# Minibinder swaps against an L1 element RRM protein

A phenylalanine on a β-strand sits at the heart of this site, with a second aromatic ring nearby and basic side chains around them. The target is an L1 transposable element RRM domain-containing protein from Poecilia.

Target sequence: SKLSSTVDMRFVELNGSISSLKAALSDISDRVTSTEAAVVSQNIRIVGIQEKSENGRPTDFVCKLLPKLLGEDNFDRPIEVDRAHRSLSQAKDGKARAIIVRLHFFQEKERMLQMAREKGPLQYDGRLVFIFPDLTSAVMKKRQAFQAIREQCRAKGIRYGFGYPAQFLVTVNNNTATFDTP

Starting binder, 91 residues: MRIRFRDYGSPSAGLYAVLLSFLARIADGDEDVFDEFDADLEVDADDFYEAADAAMARLRRSGVSAEVYSAAWRFLRDIAEKLDLEERLRR

Co-folded model of the target and the binder:
């Protein structure tokens, strides 16, 4: 019985350590996800531009491309593009990789995404072009986890949305509830 | 509703049929159609962009208003965004 009590006490201590490690891992995982979102928060993805259209000078190309797509008269001055490059994915025959663009100012990114949604059809060289925010895979996986709840909200006429980086927002009677997990 | 492009003989013909179904429901006032079609549509990412170009050109030739054309484009944009995300997640 003293042996049994000693084993029980060691077991309790081990379980406490495991619980502490699990909490620390969860916290670290959340911090990594938030850091990833902050790192790519100023990126956009341009889809539909044929490979090599940038002719080796992707930043210069994008600076000229975005006003052509979104309306030259909406831009009083040159766009501040920090860098532009093709996605690191492997190119497939007949498919152009997305161009990843880091914009210098966050507000300019949000404005361009709004313009792209409102302007309607975007085309370059006779082909459809799409502009998307560059969300991390972790953020998008969290948004997908809310899919069933999203469908229930739609069926019941409840307004919903997503907050940065991966929060599900529900508004009822002008009160908004925020969810990090389903 | 699941729509497979092979049922219509080509990816562009299939996507065009989906577009017409979507636009008809929008015209009837069904605002939930975006989520419903996104959930049910099975589209191969490699075929989508060329099919979308062809379908939108066909829609423009049919003489629809600019408002209808823009609604069709927004539908395709939502699909393209999901396909772009799915491709990133498979890496």
């Amino acid at each position: 019985s003293k042996l049994s009590s000693t084993v029980d006490m060691r077991f309790v201590e081990l379980n406490g350590s495991i619980s502490s490690l699990k909490a620390a891992l969860s916290d670290i995982s959340d911090r990594v996800t938030s850091t990833e979102a902050a790192v790519v928060s100023q990126n956009i993805r341009i889809v539909g531009i044929q490979e090599k259209s940038e002719n080796g000078r992707p930043t210069d190309f994008v600076c000229k491309l975005l006003p052509k797509l979104l309306g030259e008269d909406n831009f009083d001055r040159p766009i501040e593009v920090d860098r532009a490059h093709r996605s690191l994915s492997q190119a497939k025959d007949g498919k152009a990789r997305a161009i990843i663009v880091r914009l210098h100012f966050f507000q300019e990114k949000e404005r361009m995404l709004q313009m792209a949604r409102e302007k309607g059809p975007l085309q370059y060289d006779g082909r459809l072009v799409f502009i998307f925010p560059d969300l991390t895979s972790a953020v998008m996986k969290k948004r997908q986890a809310f899919q069933a709840i999203r469908e229930q909200c739609r069926a019941k006429g409840i307004r919903y949305g997503f907050g940065y980086p991966a929060q599900f927002l529900v508004t009822v009677n002008n009160n908004t509830a925020t969810f990090d997990t389903p | 509703m699941r729509i497979r492009f092979r049922d219509y003989g080509s990816p562009s013909a299939g996507l065009y049929a989906v577009l017409l179904s979507f636009l008809a429901r929008i015209a009837d006032g069904d605002e939930d159609v975006f989520d419903e079609f996104d959930a049910d549509l099975e589209v191969d990412a490699d075929d989508f962009y060329e099919a979308a170009d062809a379908a939108m050109a066909r829609l423009r030739r049919s003489g629809v208003s600019a408002e209808v054309y823009s609604a069709a484009w927004r539908f395709l944009r939502d699909i393209a965004e999901k396909l772009d995300l799915e491709e990133r997640l498979r890496r």

All structures and binding effects here are model predictions, so experiments might disagree.

At the start, binder helices 3 and 4 cover the two rings, target Phe130 and Phe132. Each step swaps binder residues in the working design, the best one so far.

## Step 1: D46Q, W73L, A80V, R88S

These four swaps sharply decrease predicted affinity. Binder Trp73 loses the broad ring that lay against target Gly120, Pro121 and Phe130, and serine cannot replace binder Arg88's salt bridge to target Asp134. Either loss could matter, but the model finds no reliable placement for the variant.

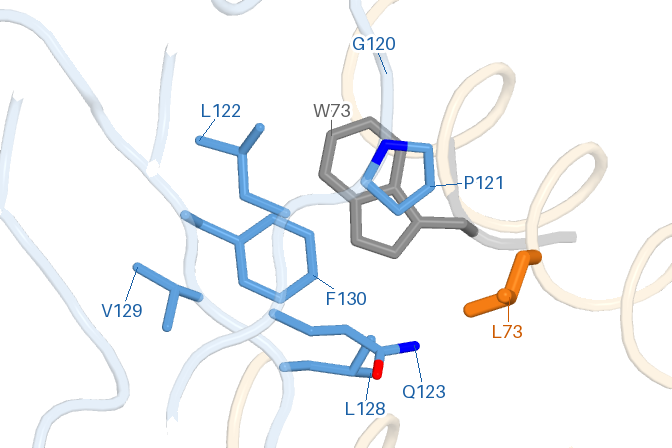
W73L near target Gly120, Pro121 and Phe130, with the old side chain gray, the new one orange and target residues blue. In every panel, a dashed line is a polar contact in that particular model; the text counts only contacts that most of the models share.

## Step 2: W73Y, R77I, L85H, L89M

This variant is a poorer predicted binder. It docks differently, with binder Tyr73 hydrogen-bonding to the backbone of target Ile131 and binder Ile77 touching target Ala116, Arg117 and Phe132. However, position 73 leaves target Pro121, and the more polar His85 gives up leucine's contact with target Met140. The new contacts may not repay that lost nonpolar packing.

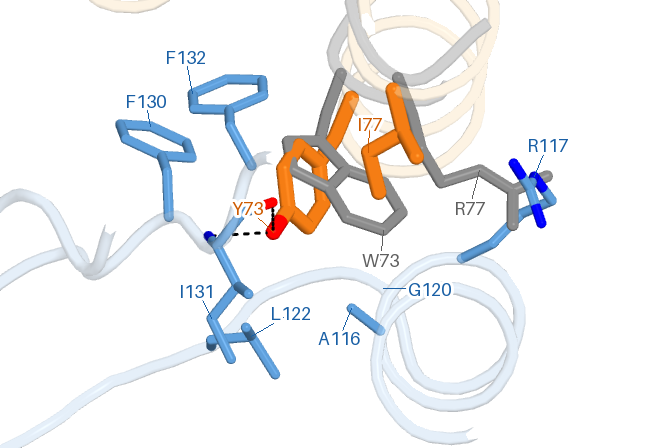
W73Y and R77I near target Ala116, Phe130 and Phe132, with the old binder laid onto the new pose.

## Step 3: M56F, R74F, E81F, L85F

With four new phenylalanines, the design comes out behind in the prediction. Binder Phe56 adds target Pro121 to its contacts, binder Phe85 adds target Gln144, and binder Phe81 stays on target Phe132. The ring at 74 finds no steady partner. These contacts do not explain the decline.

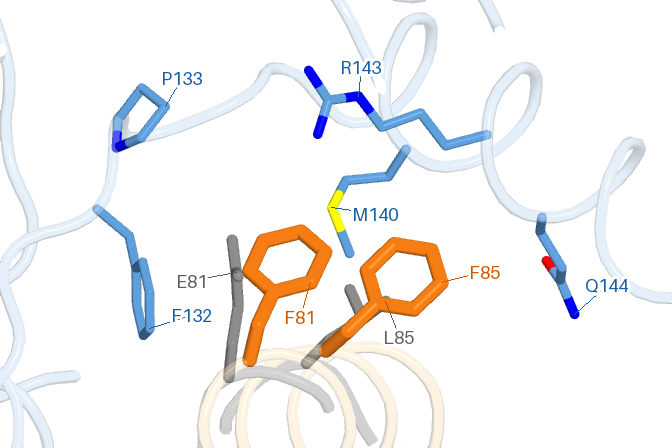
L85F and E81F beside target Phe132, Met140 and Gln144.

## Step 4: D84F

Predicted affinity increases with D84F. On binder helix 4, Asp84 paired with target Arg45 and touched target Phe132; the new ring rests on target Val47 instead. A hydrophobic side chain plausibly suits this strand surface better than a charge does. The binder also shifts, bringing its Phe34 against target Arg154 and its Asp44 into a salt bridge with target Lys92. The swap joins the working design.

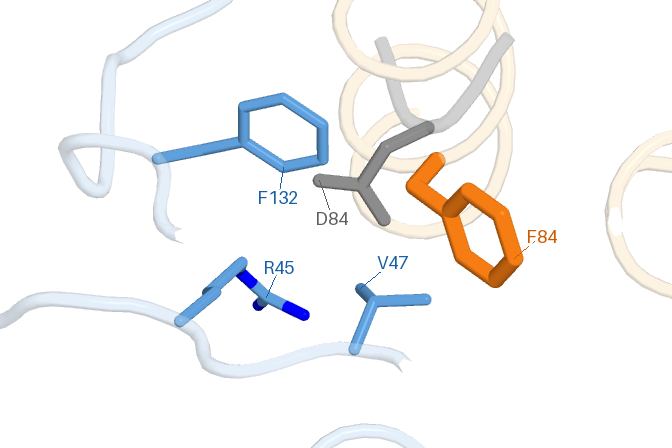
D84F among target Arg45, Val47 and Phe132.

## Step 5: D46S, Y49K, R60E, E87T

By the model, this combination is far less likely to bind, and its position on the target is uncertain. Binder Tyr49 had covered target Val47, Gly48, Leu128 and Phe130, a nonpolar patch probably ill suited to lysine. Binder Asp46's salt bridge to target Lys92 also goes, so no single swap can be blamed.

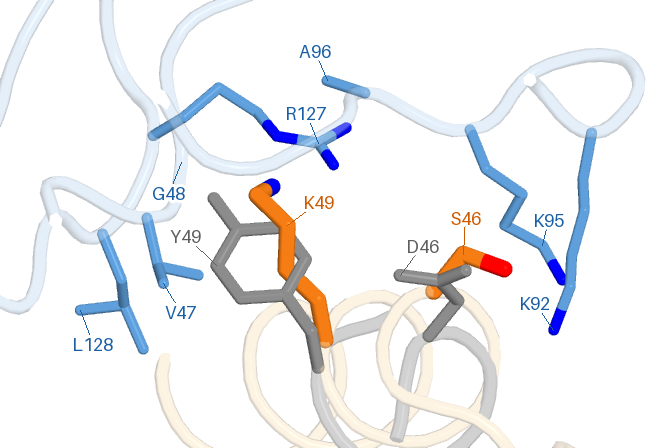
Y49K and D46S near target Val47, Lys92 and Leu128, with the variant laid onto the earlier pose.

## Step 6: D46Q, Y49H, E81V, R88W

Together these swaps are predicted to make binding much weaker. Binder His49 keeps the hydrogen bond to target Leu128's backbone but no longer packs against that residue. Binder Gln46 loses the salt bridge to target Lys92. Binder Trp88 still touches target Arg45, but lacks arginine's links to target Asp134 and the Leu135 backbone. Losing several polar anchors at once is a likely cause.

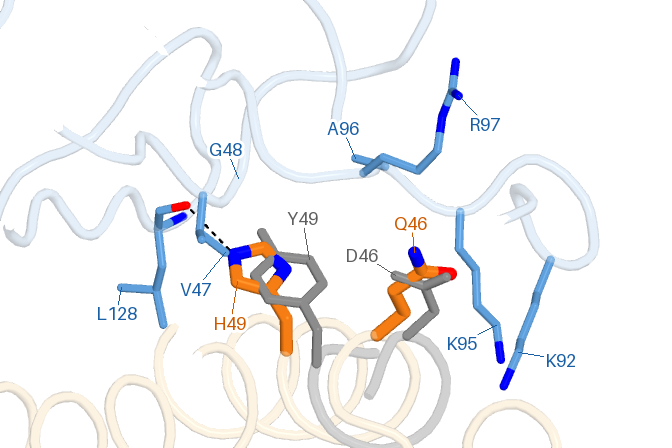
Y49H and D46Q beside target Val47, Lys92, Lys95 and Leu128.

## Step 7: D53T

D53T alone gives a far poorer predicted binder. On binder helix 3, Asp53 formed a salt bridge with target Arg127 and lay against target Leu128, hydrogen-bonding to its backbone. Threonine keeps the hydrogen bond and still touches Arg127, but loses the charge pairing and the Leu128 packing. The pose shifts too, drawing binder Tyr49 off target Gly48. Threonine's β-branched shape, often awkward in a helix, may contribute.

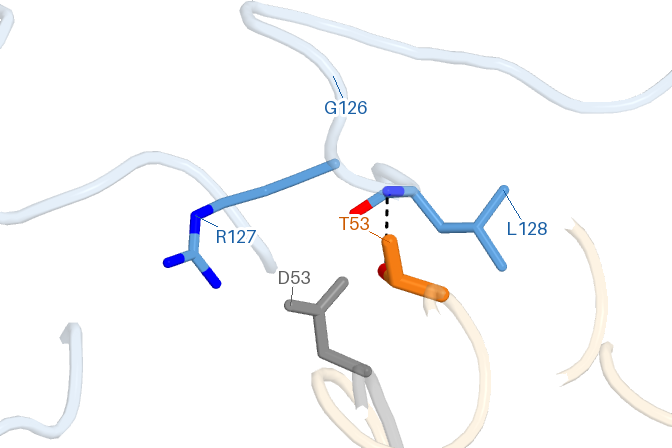
D53T next to target Gly126, Arg127 and Leu128.

## Step 8: D35S, F84E, E86D, R91Y

This set comes out far behind in the prediction. Binder Glu84 restores a salt bridge to target Arg45 and touches target Val47 and Phe132, while the other new side chains make little or no contact. As the binder moves, its Asp44 and Asp47 lose their salt bridges to target Lys92 and Lys95. Those losses and the missing ring may outweigh the new pairing.

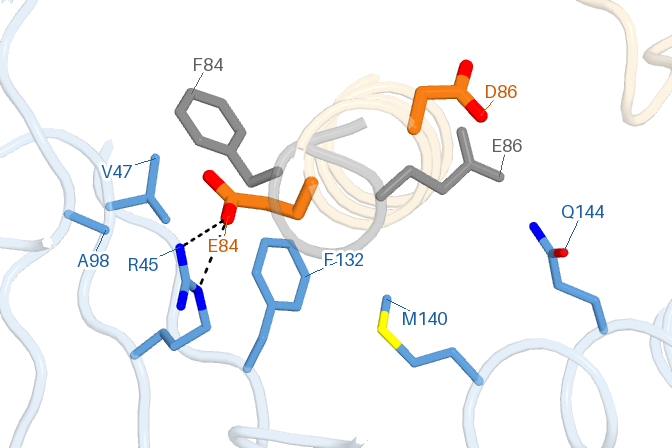
F84E and E86D with target Arg45, Val47, Phe132 and Met140.

## Step 9: E81Y

Predicted affinity is about unchanged by E81Y. The tyrosine keeps glutamate's contact with target Phe132 and extends to target Pro133. Elsewhere, binder Phe34 leaves target Arg154 and binder Asp78 loses its salt bridge to target Arg150, so gains and losses may cancel. The swap is not kept.

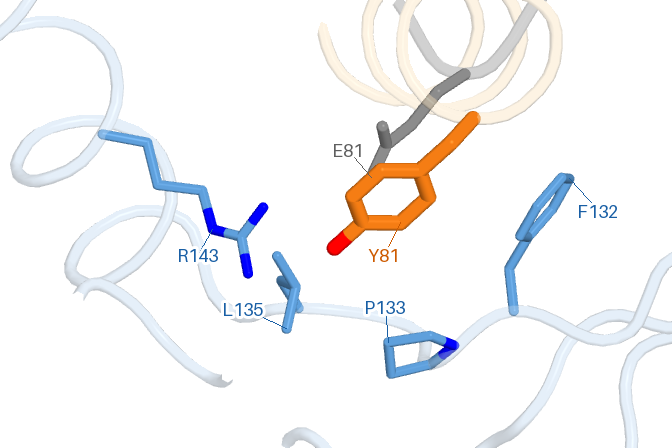
E81Y beside target Phe132 and Pro133.

## Step 10: D53H

D53H comes out roughly level in the prediction and is not adopted. Histidine touches target Arg127 but has neither aspartate's salt bridge to it nor the packing and hydrogen bond with target Leu128. Since histidine manages without these, their partial loss cannot by itself explain step 7. Threonine's shape or the accompanying shift seems more likely.

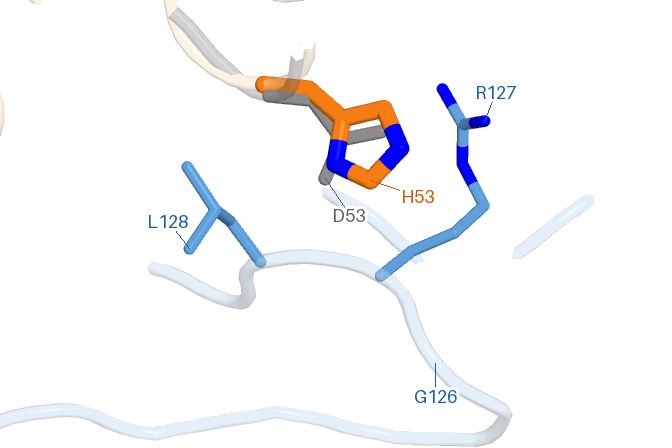
D53H next to target Gly126, Arg127 and Leu128.

## Step 11: F84E

On its own, F84E decreases predicted affinity. Binder Glu84 again pairs with target Arg45 and touches target Val47 and Phe132, and again the shifted binder loses the Asp44 and Asp47 salt bridges to the target's lysines. Both acids at 84 trail phenylalanine, suggesting that the ring and the pose it supports are worth more than pairing with Arg45.

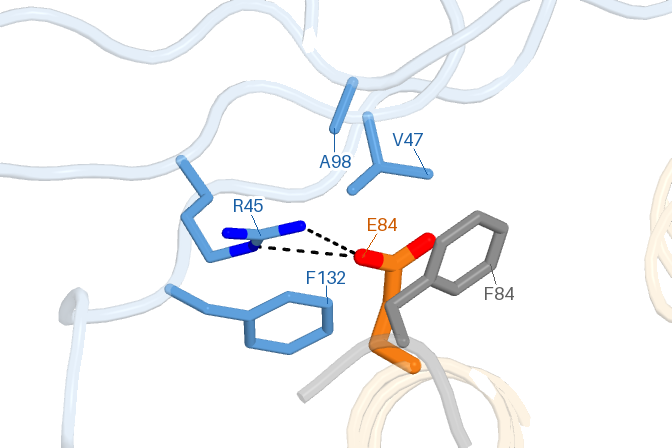
F84E among target Arg45, Val47 and Phe132.

## Step 12: E50K, Y69R, W73F, L89Y

This variant is predicted to bind far more weakly. Binder Phe73 adds contacts with target Leu122 and Leu128, and binder Tyr89 hydrogen-bonds to target Leu135's backbone. But E50K removes a salt bridge to target Arg127, and Y69R a hydrogen bond to target Gln123. Extra positive charge facing a basic surface is a plausible culprit, though it is not tested alone.

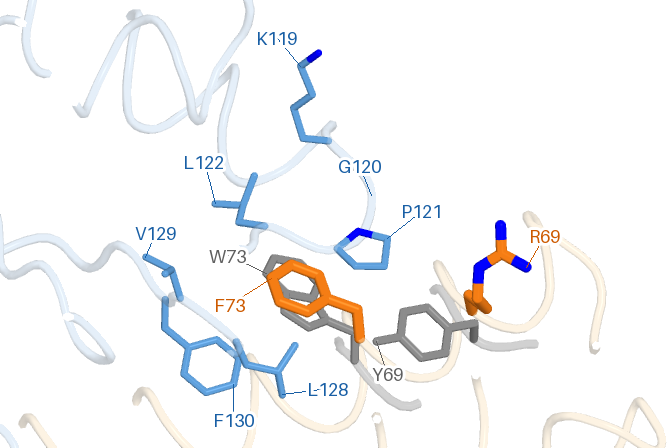
W73F and Y69R near target Pro121, Leu122, Leu128 and Phe130.

## Step 13: F34Y, A52T, D78Y, R88H

The model rates this variant much less likely to bind and gives it no dependable pose. The swaps remove the charges behind two salt bridges, binder Asp78 to target Arg150 and binder Arg88 to target Asp134. Histidine is shorter than arginine and mostly neutral, so it is probably a poor substitute, although the other swaps may share the cost.

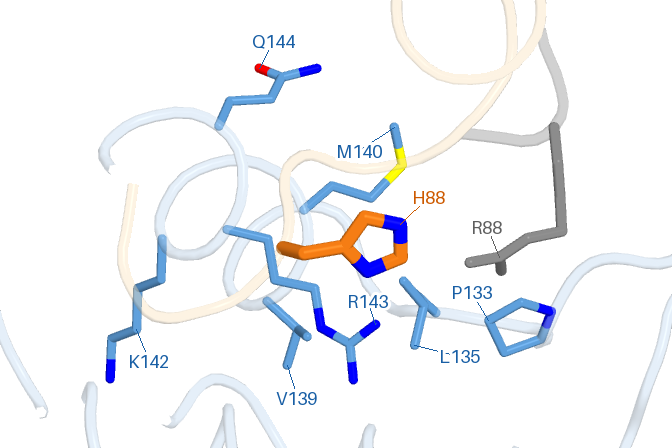
R88H near target Pro133, Leu135 and Met140, with the variant laid onto the earlier pose.

## Step 14: E36D, S70R, R77Y, R91Q

With these swaps the design is predicted to bind more tightly. Binder Arg77 touched only target Phe130, whereas Tyr77 spans target Ala116, Arg117, Phe130 and Phe132 and hydrogen-bonds to the Ile131 backbone. Nearby, binder Trp73 gains hydrogen bonds to the backbone of target Ala116 and Arg117.

R91Q removes a positive charge near target Arg45. Binder Arg70 gives up serine's contact with target Pro121 and only grazes Gly120, while binder Asp36 has no lasting partner. Tyr77 looks like the main contributor, but its effect is not isolated. All four swaps enter the working design.

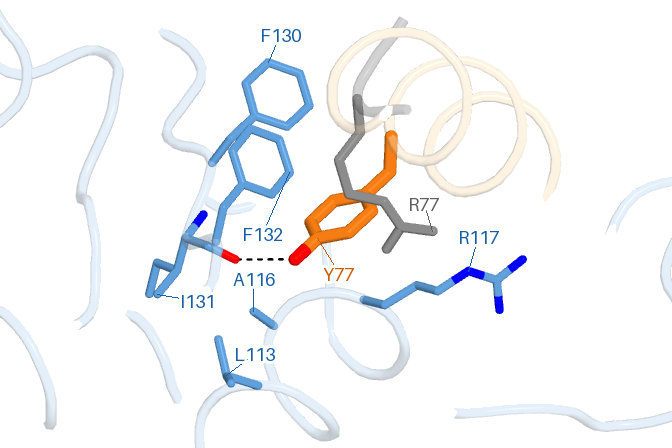
R77Y among target Ala116, Arg117, Phe130, Ile131 and Phe132.

## Step 15: D38S, Y49M, Y69F, A80F

These swaps put the design behind in the prediction. Binder Phe80 reaches beyond target Phe130 to Val47 and Phe132, and binder Phe69 stays on target Pro121. Binder Met49, however, loses tyrosine's contact with target Gly48 and its hydrogen bond to the Leu128 backbone. Salt bridges from binder Asp44 and Glu50 to target Lys92 and Arg127 also disappear, and the added packing may not compensate.

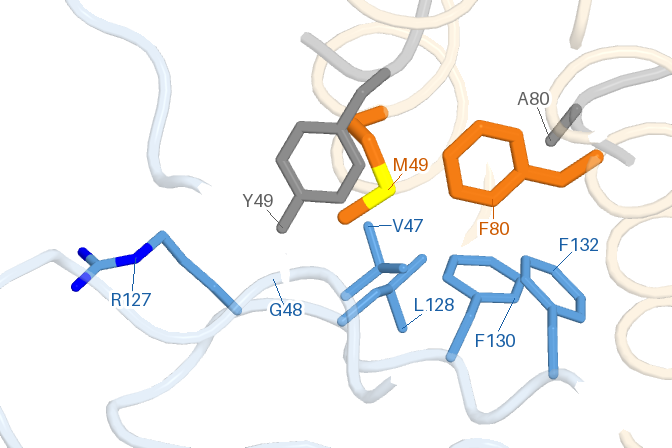
Y49M and A80F near target Val47, Leu128, Phe130 and Phe132.

## The final design

The best design is that of step 14, carrying E36D, S70R, R77Y, D84F and R91Q. It is a far better predicted binder than the start, with a confidently modelled interface.

Final sequence: MRIRFRDYGSPSAGLYAVLLSFLARIADGDEDVFDDFDADLEVDADDFYEAADAAMARLRRSGVSAEVYRAAWRFLYDIAEKLFLEERLRQ

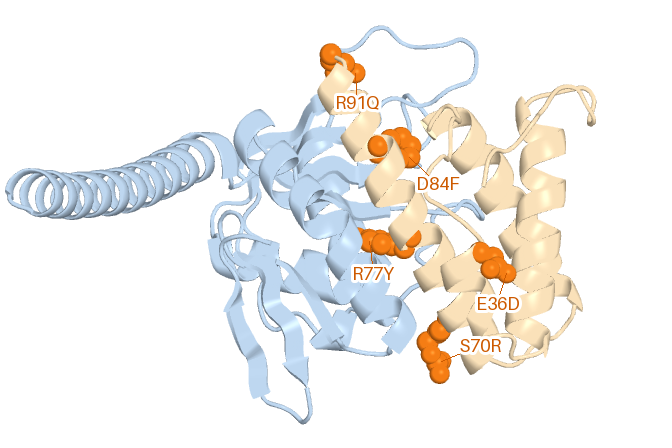
The final complex, with the target pale blue, the binder pale orange and side chains that differ from the start as orange spheres.

## What this target wants

The predictions favor aromatic side chains over the target's nonpolar centre. Binder Phe84 covers target Val47 and Phe132, and is the only gain traced to a single swap. Binder Tyr49, Trp73 and Tyr77 surround target Phe130, each combining ring packing with hydrogen bonding to the target backbone. Binder Met56 adds nonpolar contact with target Pro121 and Leu128, as binder Leu85 and Leu89 do with target Met140.

At the rim, they favor complementary charge: binder Asp44, Asp46 and Asp47 facing target Lys92 and Lys95, binder Glu50 facing target Arg127, and binder Arg88 facing target Asp134. Binder position 53 accepts aspartate or histidine.

The predictions argue against an acid at binder position 84 and threonine at 53. Less directly, since these swaps come in groups, they discourage replacing binder Tyr49, Trp73 or Arg88, putting lysines on helix 3, and adding aromatic rings wholesale.